The target was the ribonuclease VapC from Actinomycetota.

Target sequence: MILIDVNLLLVASIEEADGHADGHRWLAQRLSGCAQVGLPWAVLTGFIRIAAQPRIWERPVPFETSLAIVRAWLSRPNAWTPEPGPAHLDILQRLLVPGGSPRHVTDAHLAAIAIEHGLIVCTLDHDFARWEPAKLRWENPLRH

Starting minibinder sequence: REKRELYARYEVRDEDDDDRTIVITVYRVEDDDLPPYFDVRIRYYDSDGQLTVSTMFALHPKNFDDVEDEVEQLLEDLTR

Backbone model:
């Protein structure tokens, strides 16, 4: 069971993204399988916002298009939106207080959801390795 | 050996604003060693005809008679 970070959704979905072909195939395989695919709303709204950025993309994705692709993902029977549970703040404290910085807070939110639900974070961002001592499981599925 | 046949293709344009086109293709996939499944590809094109964003996934229906119902529901969701 996995939790997908926004950078993977962007690469998997946007034609002009570097690594799109590999990401596209990977996401298709996960959405086609039996194992649950976690898409937290923080990730989905991040996708909608980032895909629309004209400073990032030559062809920014309009909101109606991003919303339609999110509907397609959530139409899959194995897709769900994991949410923070009762332990969320205690887990955030474990992740952020030892040597954390403000830039880590959004990723720590995802890591805390993953830890509480027993999910593996799938991300392109190697910085998630910082929380392996806190029992975060994570992988970059597009690495060889 | 895998065989891939076009099962259905749908193209939807926004009639009030021709800003985008959604193309959905469904392939029936048969493999000698595996049960058949359907591969669904969803592609969004902008007003210049450029592919901007896409996704795909398989449908593994218990009953192949239900495939058309599943695709129809998906089309309704995507064109809302």
């Amino acid at each position: 069971m996995i939790l997908i970070d926004v950078n993977l959704l962007l690469v998997a979905s946007i034609e002009e993204a570097d690594g799109h072909a590999d990401g596209h195939r990977w996401l298709a395989q996960r959405l086609s399988g039996c194992a649950q695919v976690g898409l937290p709303w923080a990730v989905l709204t991040g996708f909608i916002r980032i895909a629309a950025q004209p400073r990032i993309w030559e062809r920014p994705v309009p909101f109606e298009t991003s919303l339609a692709i999110v509907r397609a993902w959530l139409s899959r029977p194995n897709a769900w939106t994991p949410e923070p549970g009762p332990a969320h703040l205690d887990i955030l404290q474990r992740l952020l207080v030892p040597g954390g910085s403000p830039r880590h807070v959004t990723d720590a939110h995802l890591a805390a959801i993953a830890i509480e639900h027993g999910l593996i974070v799938c991300t392109l961002d190697h910085d998630f390795a910082r929380w392996e001592p806190a029992k975060l499981r994570w992988e970059n599925p597009l690495r060889h | 050996r895998e065989k891939r046949e076009l099962y259905a293709r749908y193209e939807v344009r926004d009639e009030d604003d021709d800003d985008r086109t959604i193309v959905i293709t469904v392939y029936r996939v048969e493999d000698d060693d595996l049960p058949p499944y359907f591969d669904v590809r969803i592609r969004y094109y902008d007003s210049d005809g450029q592919l901007t964003v896409s996704t795909m996934f398989a449908l593994h229906p218990k009953n192949f008679d239900d495939v058309e119902d599943e695709v129809e529901q998906l089309l309704e969701d995507l064109t809302r």

All structures and binding effects described here are model predictions, and experiments might show otherwise.

## Round 1: position 17

Asparagine in place of the binder's Asp17 was predicted to be neutral. The loop aspartate had made no stable contact, whereas the uncharged asparagine rested against target Glu64. Binder Arg20 gained hydrogen bonds to target Glu64 and Thr65, but binder His60 lost its bond to the backbone of target Ser32, possibly offsetting the gains. The starting design remained the baseline.

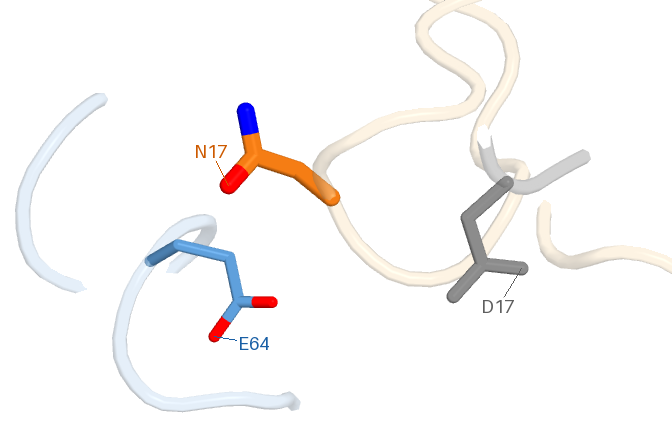
Asparagine in place of Asp17 beside target Glu64, with the old side chain gray, the new one orange and the target's residues blue. The close-ups each come from a single predicted structure, whose polar contacts are dashed; the discussion ignores those that don't recur across predictions.

## Round 2: position 20

Phenylalanine in place of Arg20 left predicted affinity about the same and was not kept. The loop arginine had only grazed target Glu64 and Thr65, and the ring found no lasting partner, suggesting that little depended on this side chain.

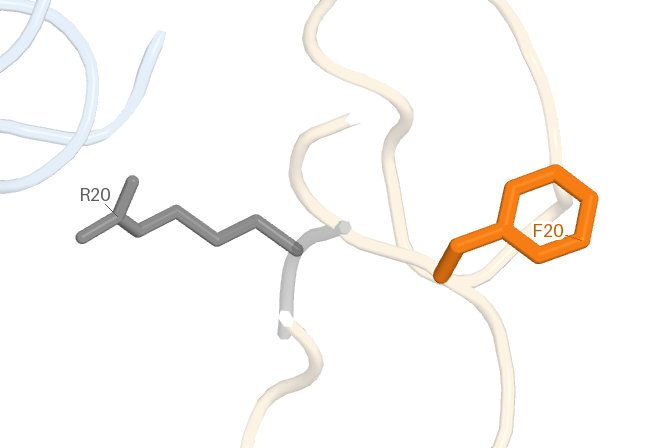
Phenylalanine in place of Arg20, with no target residue near enough to be drawn.

## Round 3: position 77

Asparagine in place of Asp77 was expected neither to help nor to hurt. Both versions of this helix residue only brushed target Arg71, so the negative charge had probably contributed little. The baseline was unchanged.

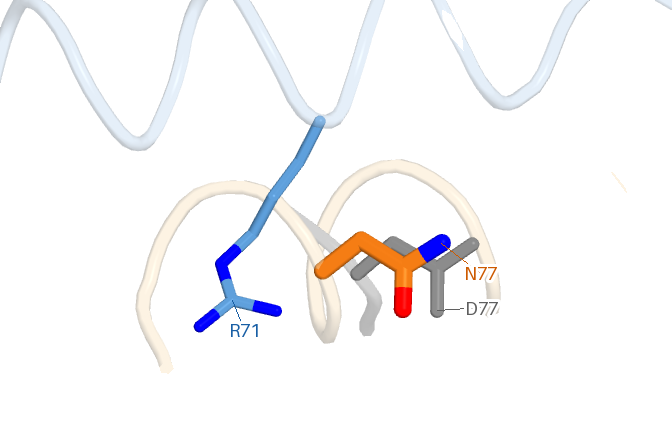
Asparagine in place of Asp77, with target Arg71.

## Round 4: position 57

Aspartate in place of Phe57 was predicted to be strongly deleterious and was rejected. From the binder's fourth strand, the ring had packed against target Leu31, Ala72 and Arg76. The variant could not be placed reliably on the target, probably because a short, charged side chain could neither fill this largely nonpolar site nor tolerate burial there.

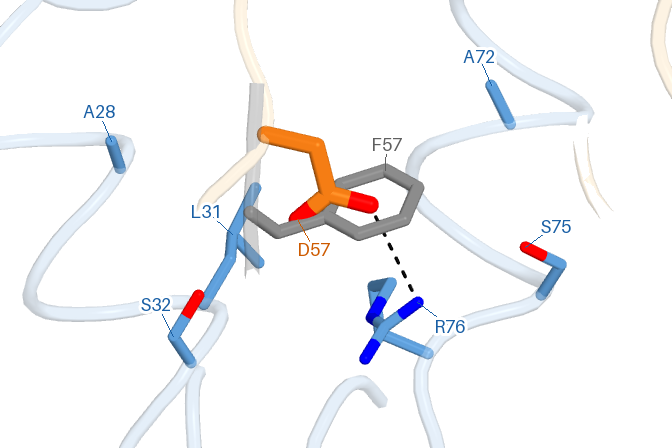
Aspartate in place of Phe57, with target Ala28, Leu31, Ser32, Ala72, Ser75 and Arg76.

## Round 5: position 46

With serine in place of Asp46, predicted affinity was essentially unchanged, and the baseline stood. The loop aspartate had formed a salt bridge with target Arg59, which serine hardly reached. Binder Asp48 paired with the same arginine, which may have made the lost bridge dispensable.

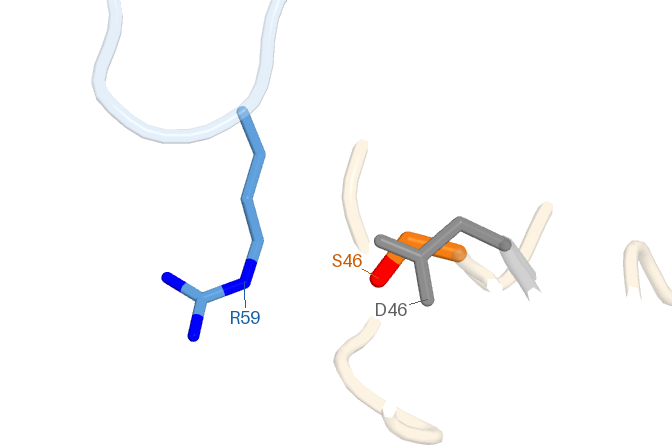
Serine in place of Asp46, with target Arg59.

## Round 6: positions 51, 58, 59 and 74

This round combined tyrosine in place of Leu51, valine in place of Ala58, phenylalanine in place of Leu59 and glutamate in place of Leu74. Predicted affinity was far lower, and the set was discarded.

No dependable binding mode emerged. In the baseline, Leu51 had lain against target Glu15 and Ala58 had fitted against target Ser32 with a backbone hydrogen bond, while Leu59 and Leu74 were marginal to the interface. Crowding at Ser32 or a new charge destabilizing the binder's helix were plausible causes, but no substitution was tested alone.

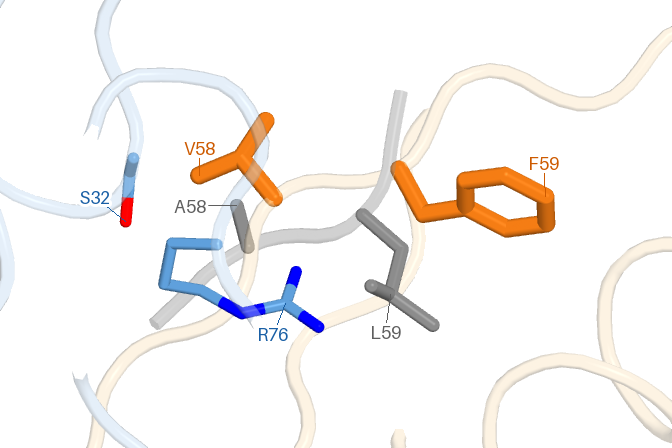
Valine in place of Ala58 and phenylalanine in place of Leu59, laid onto the earlier pose with target Ser32 and Arg76.

## Round 7: position 52

Isoleucine in place of Thr52 was predicted to be beneficial and entered the baseline. Like threonine, this fourth-strand residue paired its backbone with target Glu15 and packed against target Arg59, and binder Tyr44 now also met target Pro62. Isoleucine keeps the branching that suits a strand, and its larger nonpolar surface may have better matched the aliphatic part of the arginine.

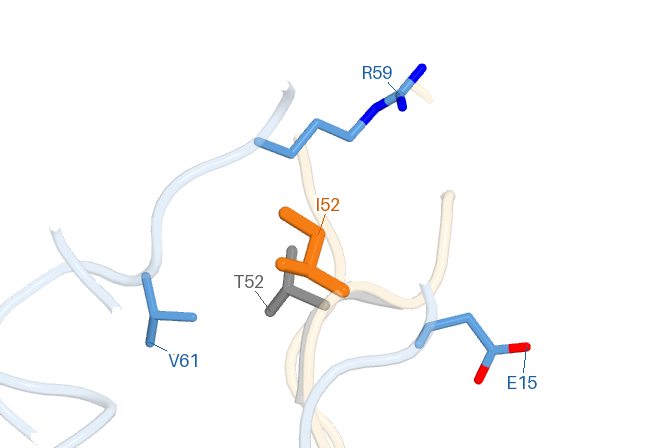
Isoleucine in place of Thr52, with target Glu15, Arg59 and Val61.

## Round 8: position 53

Predicted affinity was higher with alanine in place of Val53, and the substitution was carried forward. Valine had packed against target Ser13, Ile14, Val61 and Ile69, whereas alanine touched this area only lightly. Binder Ser54 gained a hydrogen bond to target Glu15, and binder Tyr44 moved from target Pro62 to Ile69, although binder Thr55 lost its packing on Ile69 and its bond to target Trp73. The smaller side chain may have let the strand settle more comfortably.

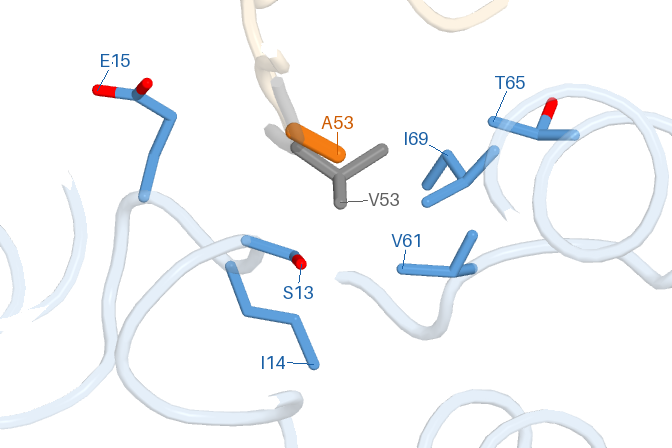
Alanine in place of Val53, with target Ser13, Ile14, Glu15, Val61, Thr65 and Ile69.

## Round 9: position 50

Tryptophan in place of Gln50 was predicted to be neutral and was not adopted. Both side chains leaned from their loop onto target Arg59. Although an indole ring can stack favorably with arginine, it brought no additional partner here.

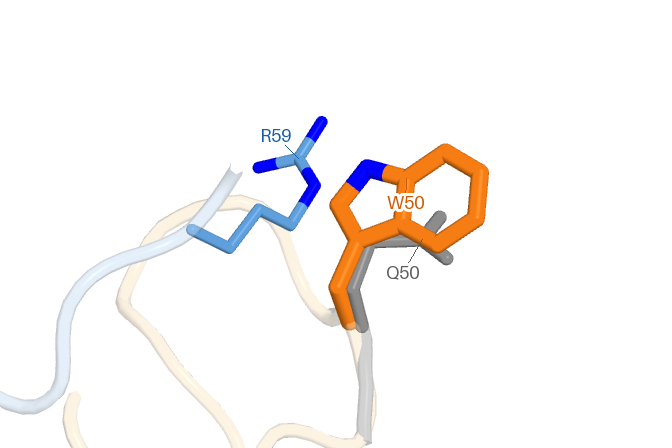
Tryptophan in place of Gln50, with target Arg59.

## Round 10: positions 20 and 50

Leucine in place of Arg20, together with glutamate in place of Gln50, was expected to help, and the pair joined the baseline. Leucine gave up a salt bridge that Arg20 had by then formed with target Glu64. Glutamate kept the packing on target Arg59 and added a complementary charge, though no salt bridge. Elsewhere, binder Leu59 and Phe64 reached target Arg76 and Pro77, respectively, and binder Arg80 drew away from the like-charged target Arg71. These shifts did not reveal which substitution mattered.

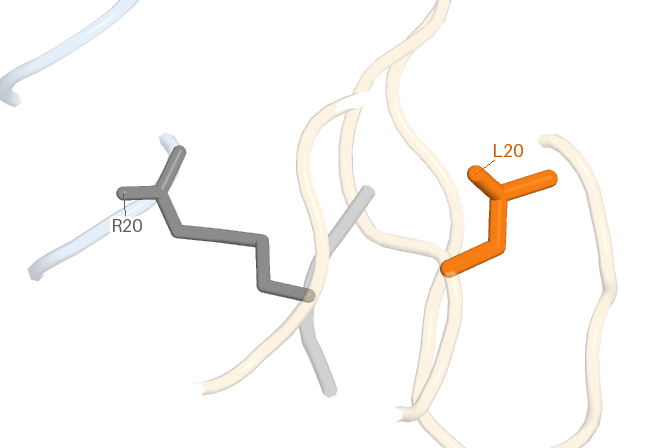
Leucine in place of Arg20, with no target residue within drawing range.

## Round 11: position 14

Phenylalanine in place of Asp14 made no appreciable difference to predicted affinity, so the baseline was retained. Unlike the loop aspartate, the ring packed against target Glu64 and Ala68, and binder Leu20 reached target Pro62 and Glu64. However, binder Asp17 now sat near the negative Glu64, and the contacts with target Arg76 and Pro77 disappeared, perhaps cancelling the gain.

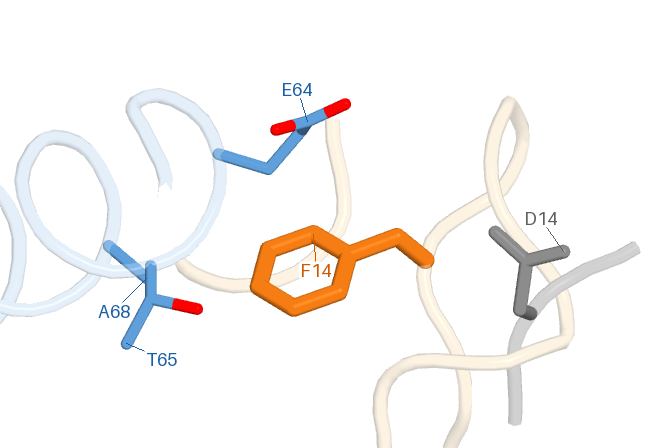
Phenylalanine in place of Asp14, with target Glu64, Thr65 and Ala68.

## Round 12: positions 14, 16, 17 and 56

The variant carried phenylalanine in place of Asp14, serine in place of Asp16, asparagine in place of Asp17 and glutamate in place of Met56. The combination was predicted to be beneficial and became the baseline.

None of the loop aspartates had held a steady contact. Phe14 now covered target Glu64, Thr65 and Ala68, Ser16 skimmed Glu64, and Asn17 hydrogen-bonded to it. On the fourth strand, Glu56 preserved methionine's packing against target His24 and Ala28 and added a hydrogen bond to His24. Phe14 and Asn17 had each been neutral alone, so the gain may have come from pairing the ring with a less acidic loop, from Glu56, or from both.

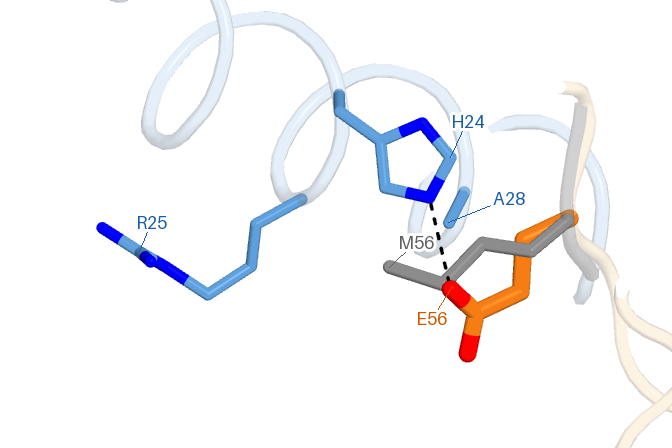
Glutamate in place of Met56, with target His24, Arg25 and Ala28.

## Round 13: positions 50, 55, 59 and 80

Aspartate in place of Glu50, valine in place of Thr55, methionine in place of Leu59 and serine in place of Arg80 were jointly predicted to be neutral and were not kept. Asp50 formed a salt bridge with target Arg59, and Val55 packed against target Ile69 and Trp73, which threonine had only grazed. Met59 stayed peripheral, and Ser80 removed a positive charge near target Arg71. Against these apparent gains, binder Leu78 lost its hold on target Ala68, Arg71 and Ala72, which may have evened the balance.

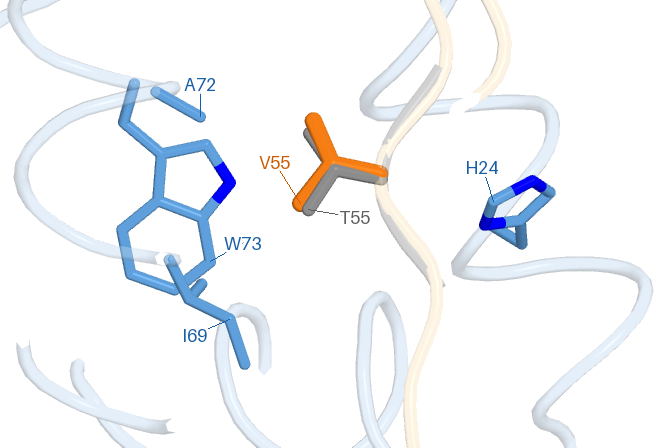
Valine in place of Thr55, with target His24, Ile69, Ala72 and Trp73.

## Round 14: positions 53, 55, 77 and 78

The substitutions were asparagine in place of Ala53, phenylalanine in place of Thr55, tryptophan in place of Asp77 and tyrosine in place of Leu78. Together they were expected to hurt severely, and the baseline stood.

The complex had no credible modelled arrangement. Ala53 and Thr55 had faced target Ile69, Asp77 had lain near target Arg71, and Leu78 had packed on the target helix bearing both. Every replacement was larger, so overcrowding was a likely cause, though it could not be traced to one position.

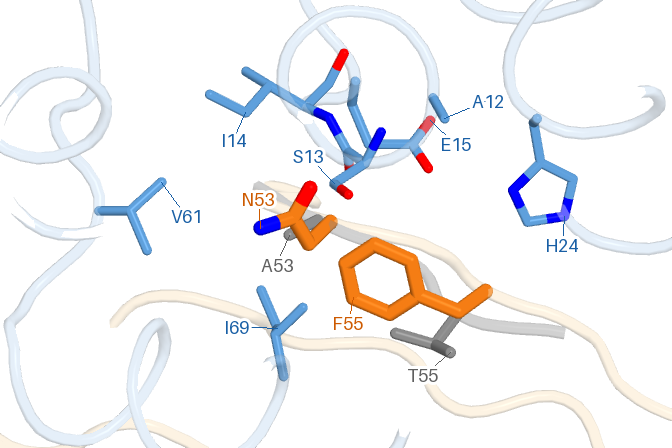
Phenylalanine in place of Thr55 and asparagine in place of Ala53, laid onto the earlier pose with target residues including Ile14, His24, Val61 and Ile69.

## Round 15: positions 50 and 80

Predicted affinity held level with arginine in place of Glu50 and glutamine in place of Arg80, and neither was adopted. Arg50 still packed against target Arg59 but brought like charges together, while the terminal Gln80 exchanged a similar repulsion at target Arg71 for a hydrogen bond. The effects may have cancelled, or both may have been small.

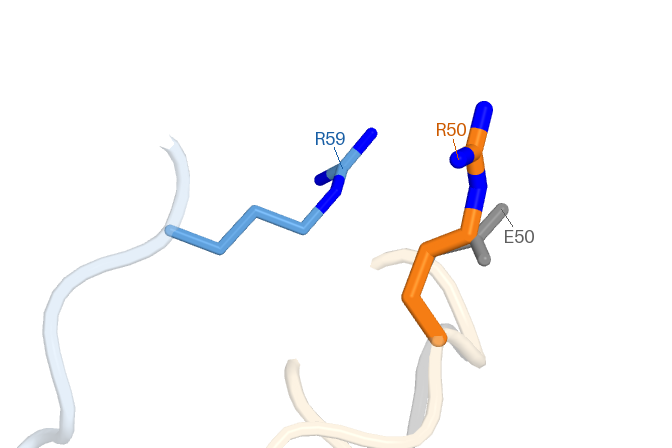
Arginine in place of Glu50, with target Arg59.

## Round 16: positions 54 and 78

Proline in place of Ser54, combined with histidine in place of Leu78, was predicted to be highly deleterious and was rejected. The variant could not be positioned with confidence. Ser54 had paired its backbone with target Ser13, and proline, lacking an amide hydrogen, probably disrupted that pairing. Histidine also put a polar ring where leucine had packed against target Ala68, Arg71 and Ala72, so either substitution could have been responsible.

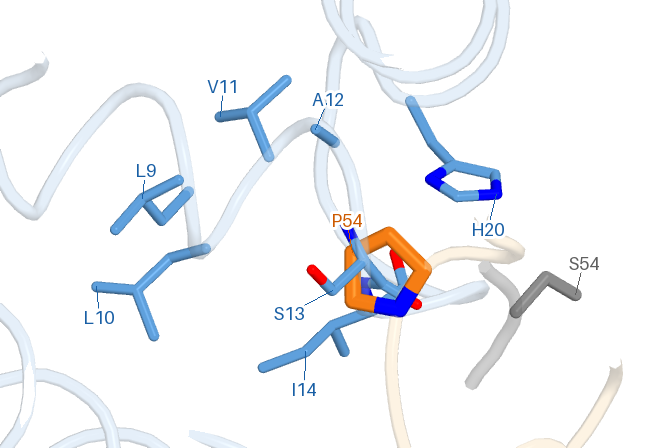
Proline in place of Ser54, laid onto the earlier pose with target Leu9 through Ile14 and His20.

## Round 17: positions 12 and 80

Arginine in place of Val12 and glutamine in place of Arg80 gave higher predicted affinity, and both were kept. Position 12, on the first strand, made no stable target contact before or after. Gln80 only brushed target Arg71, but removed the like charge beside it. That relief may have helped, although other variants lacking Arg80 had been neutral, and the contacts did not fully explain the gain.

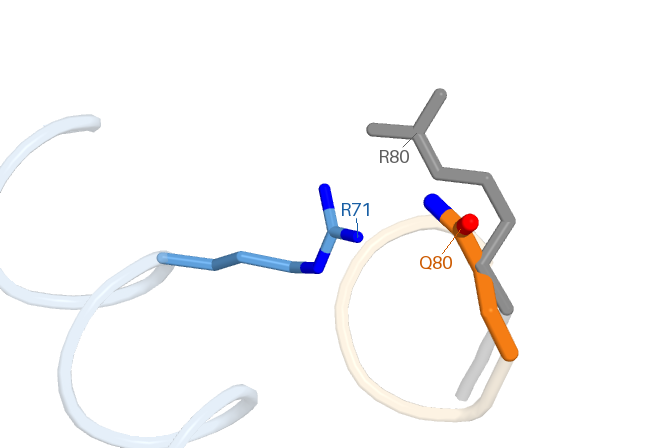
Glutamine in place of Arg80, with target Arg71.

## Final design and target preferences

The round 17 variant was the best overall, with a confidently modelled interface and far higher predicted affinity than the starting design.

Final sequence: REKRELYARYERRFESNDDLTIVITVYRVEDDDLPPYFDVRIRYYDSDGELIASTEFALHPKNFDDVEDEVEQLLEDLTQ

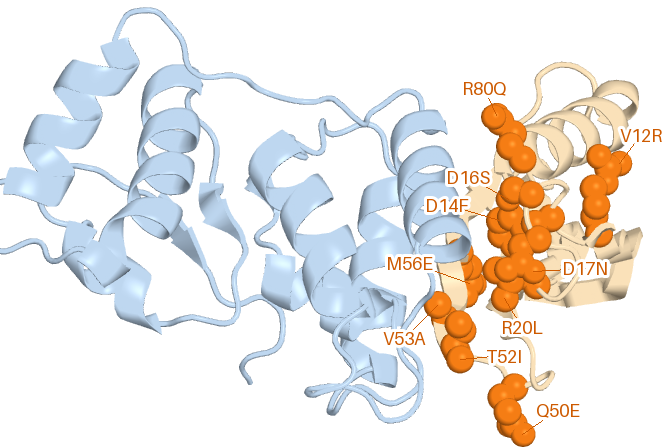
The final complex, with the target pale blue, the binder pale orange and side chains that differ from the start shown as orange spheres.

The predictions favored an interface built on the binder's fourth strand, with the backbones of positions 52 and 54 paired to target Glu15 and Ser13 and that of Ala58 bonded to target Ser32 and Arg76. Along this strand they favored a branched nonpolar residue at 52, a small one at 53 and phenylalanine at 57 against target Leu31. The best design also had glutamate at 56 bonding to target His24, with Tyr44 and Leu78 covering the target helix around Ala68.

At the edges, the favored combinations placed nonpolar or uncharged residues at binder positions 14, 16, 17 and 20 near target Glu64, and an uncharged residue at 80 near target Arg71. Acidic residues at 46, 48 and 50 complemented target Arg59, though 46 and 50 tolerated alternatives.

The clearest thing to avoid was aspartate at 57. With less certainty, because these were tested only in combination, the predictions also disfavored proline at 54, bulkier residues at 53 and 58, and rings at 55 and 78.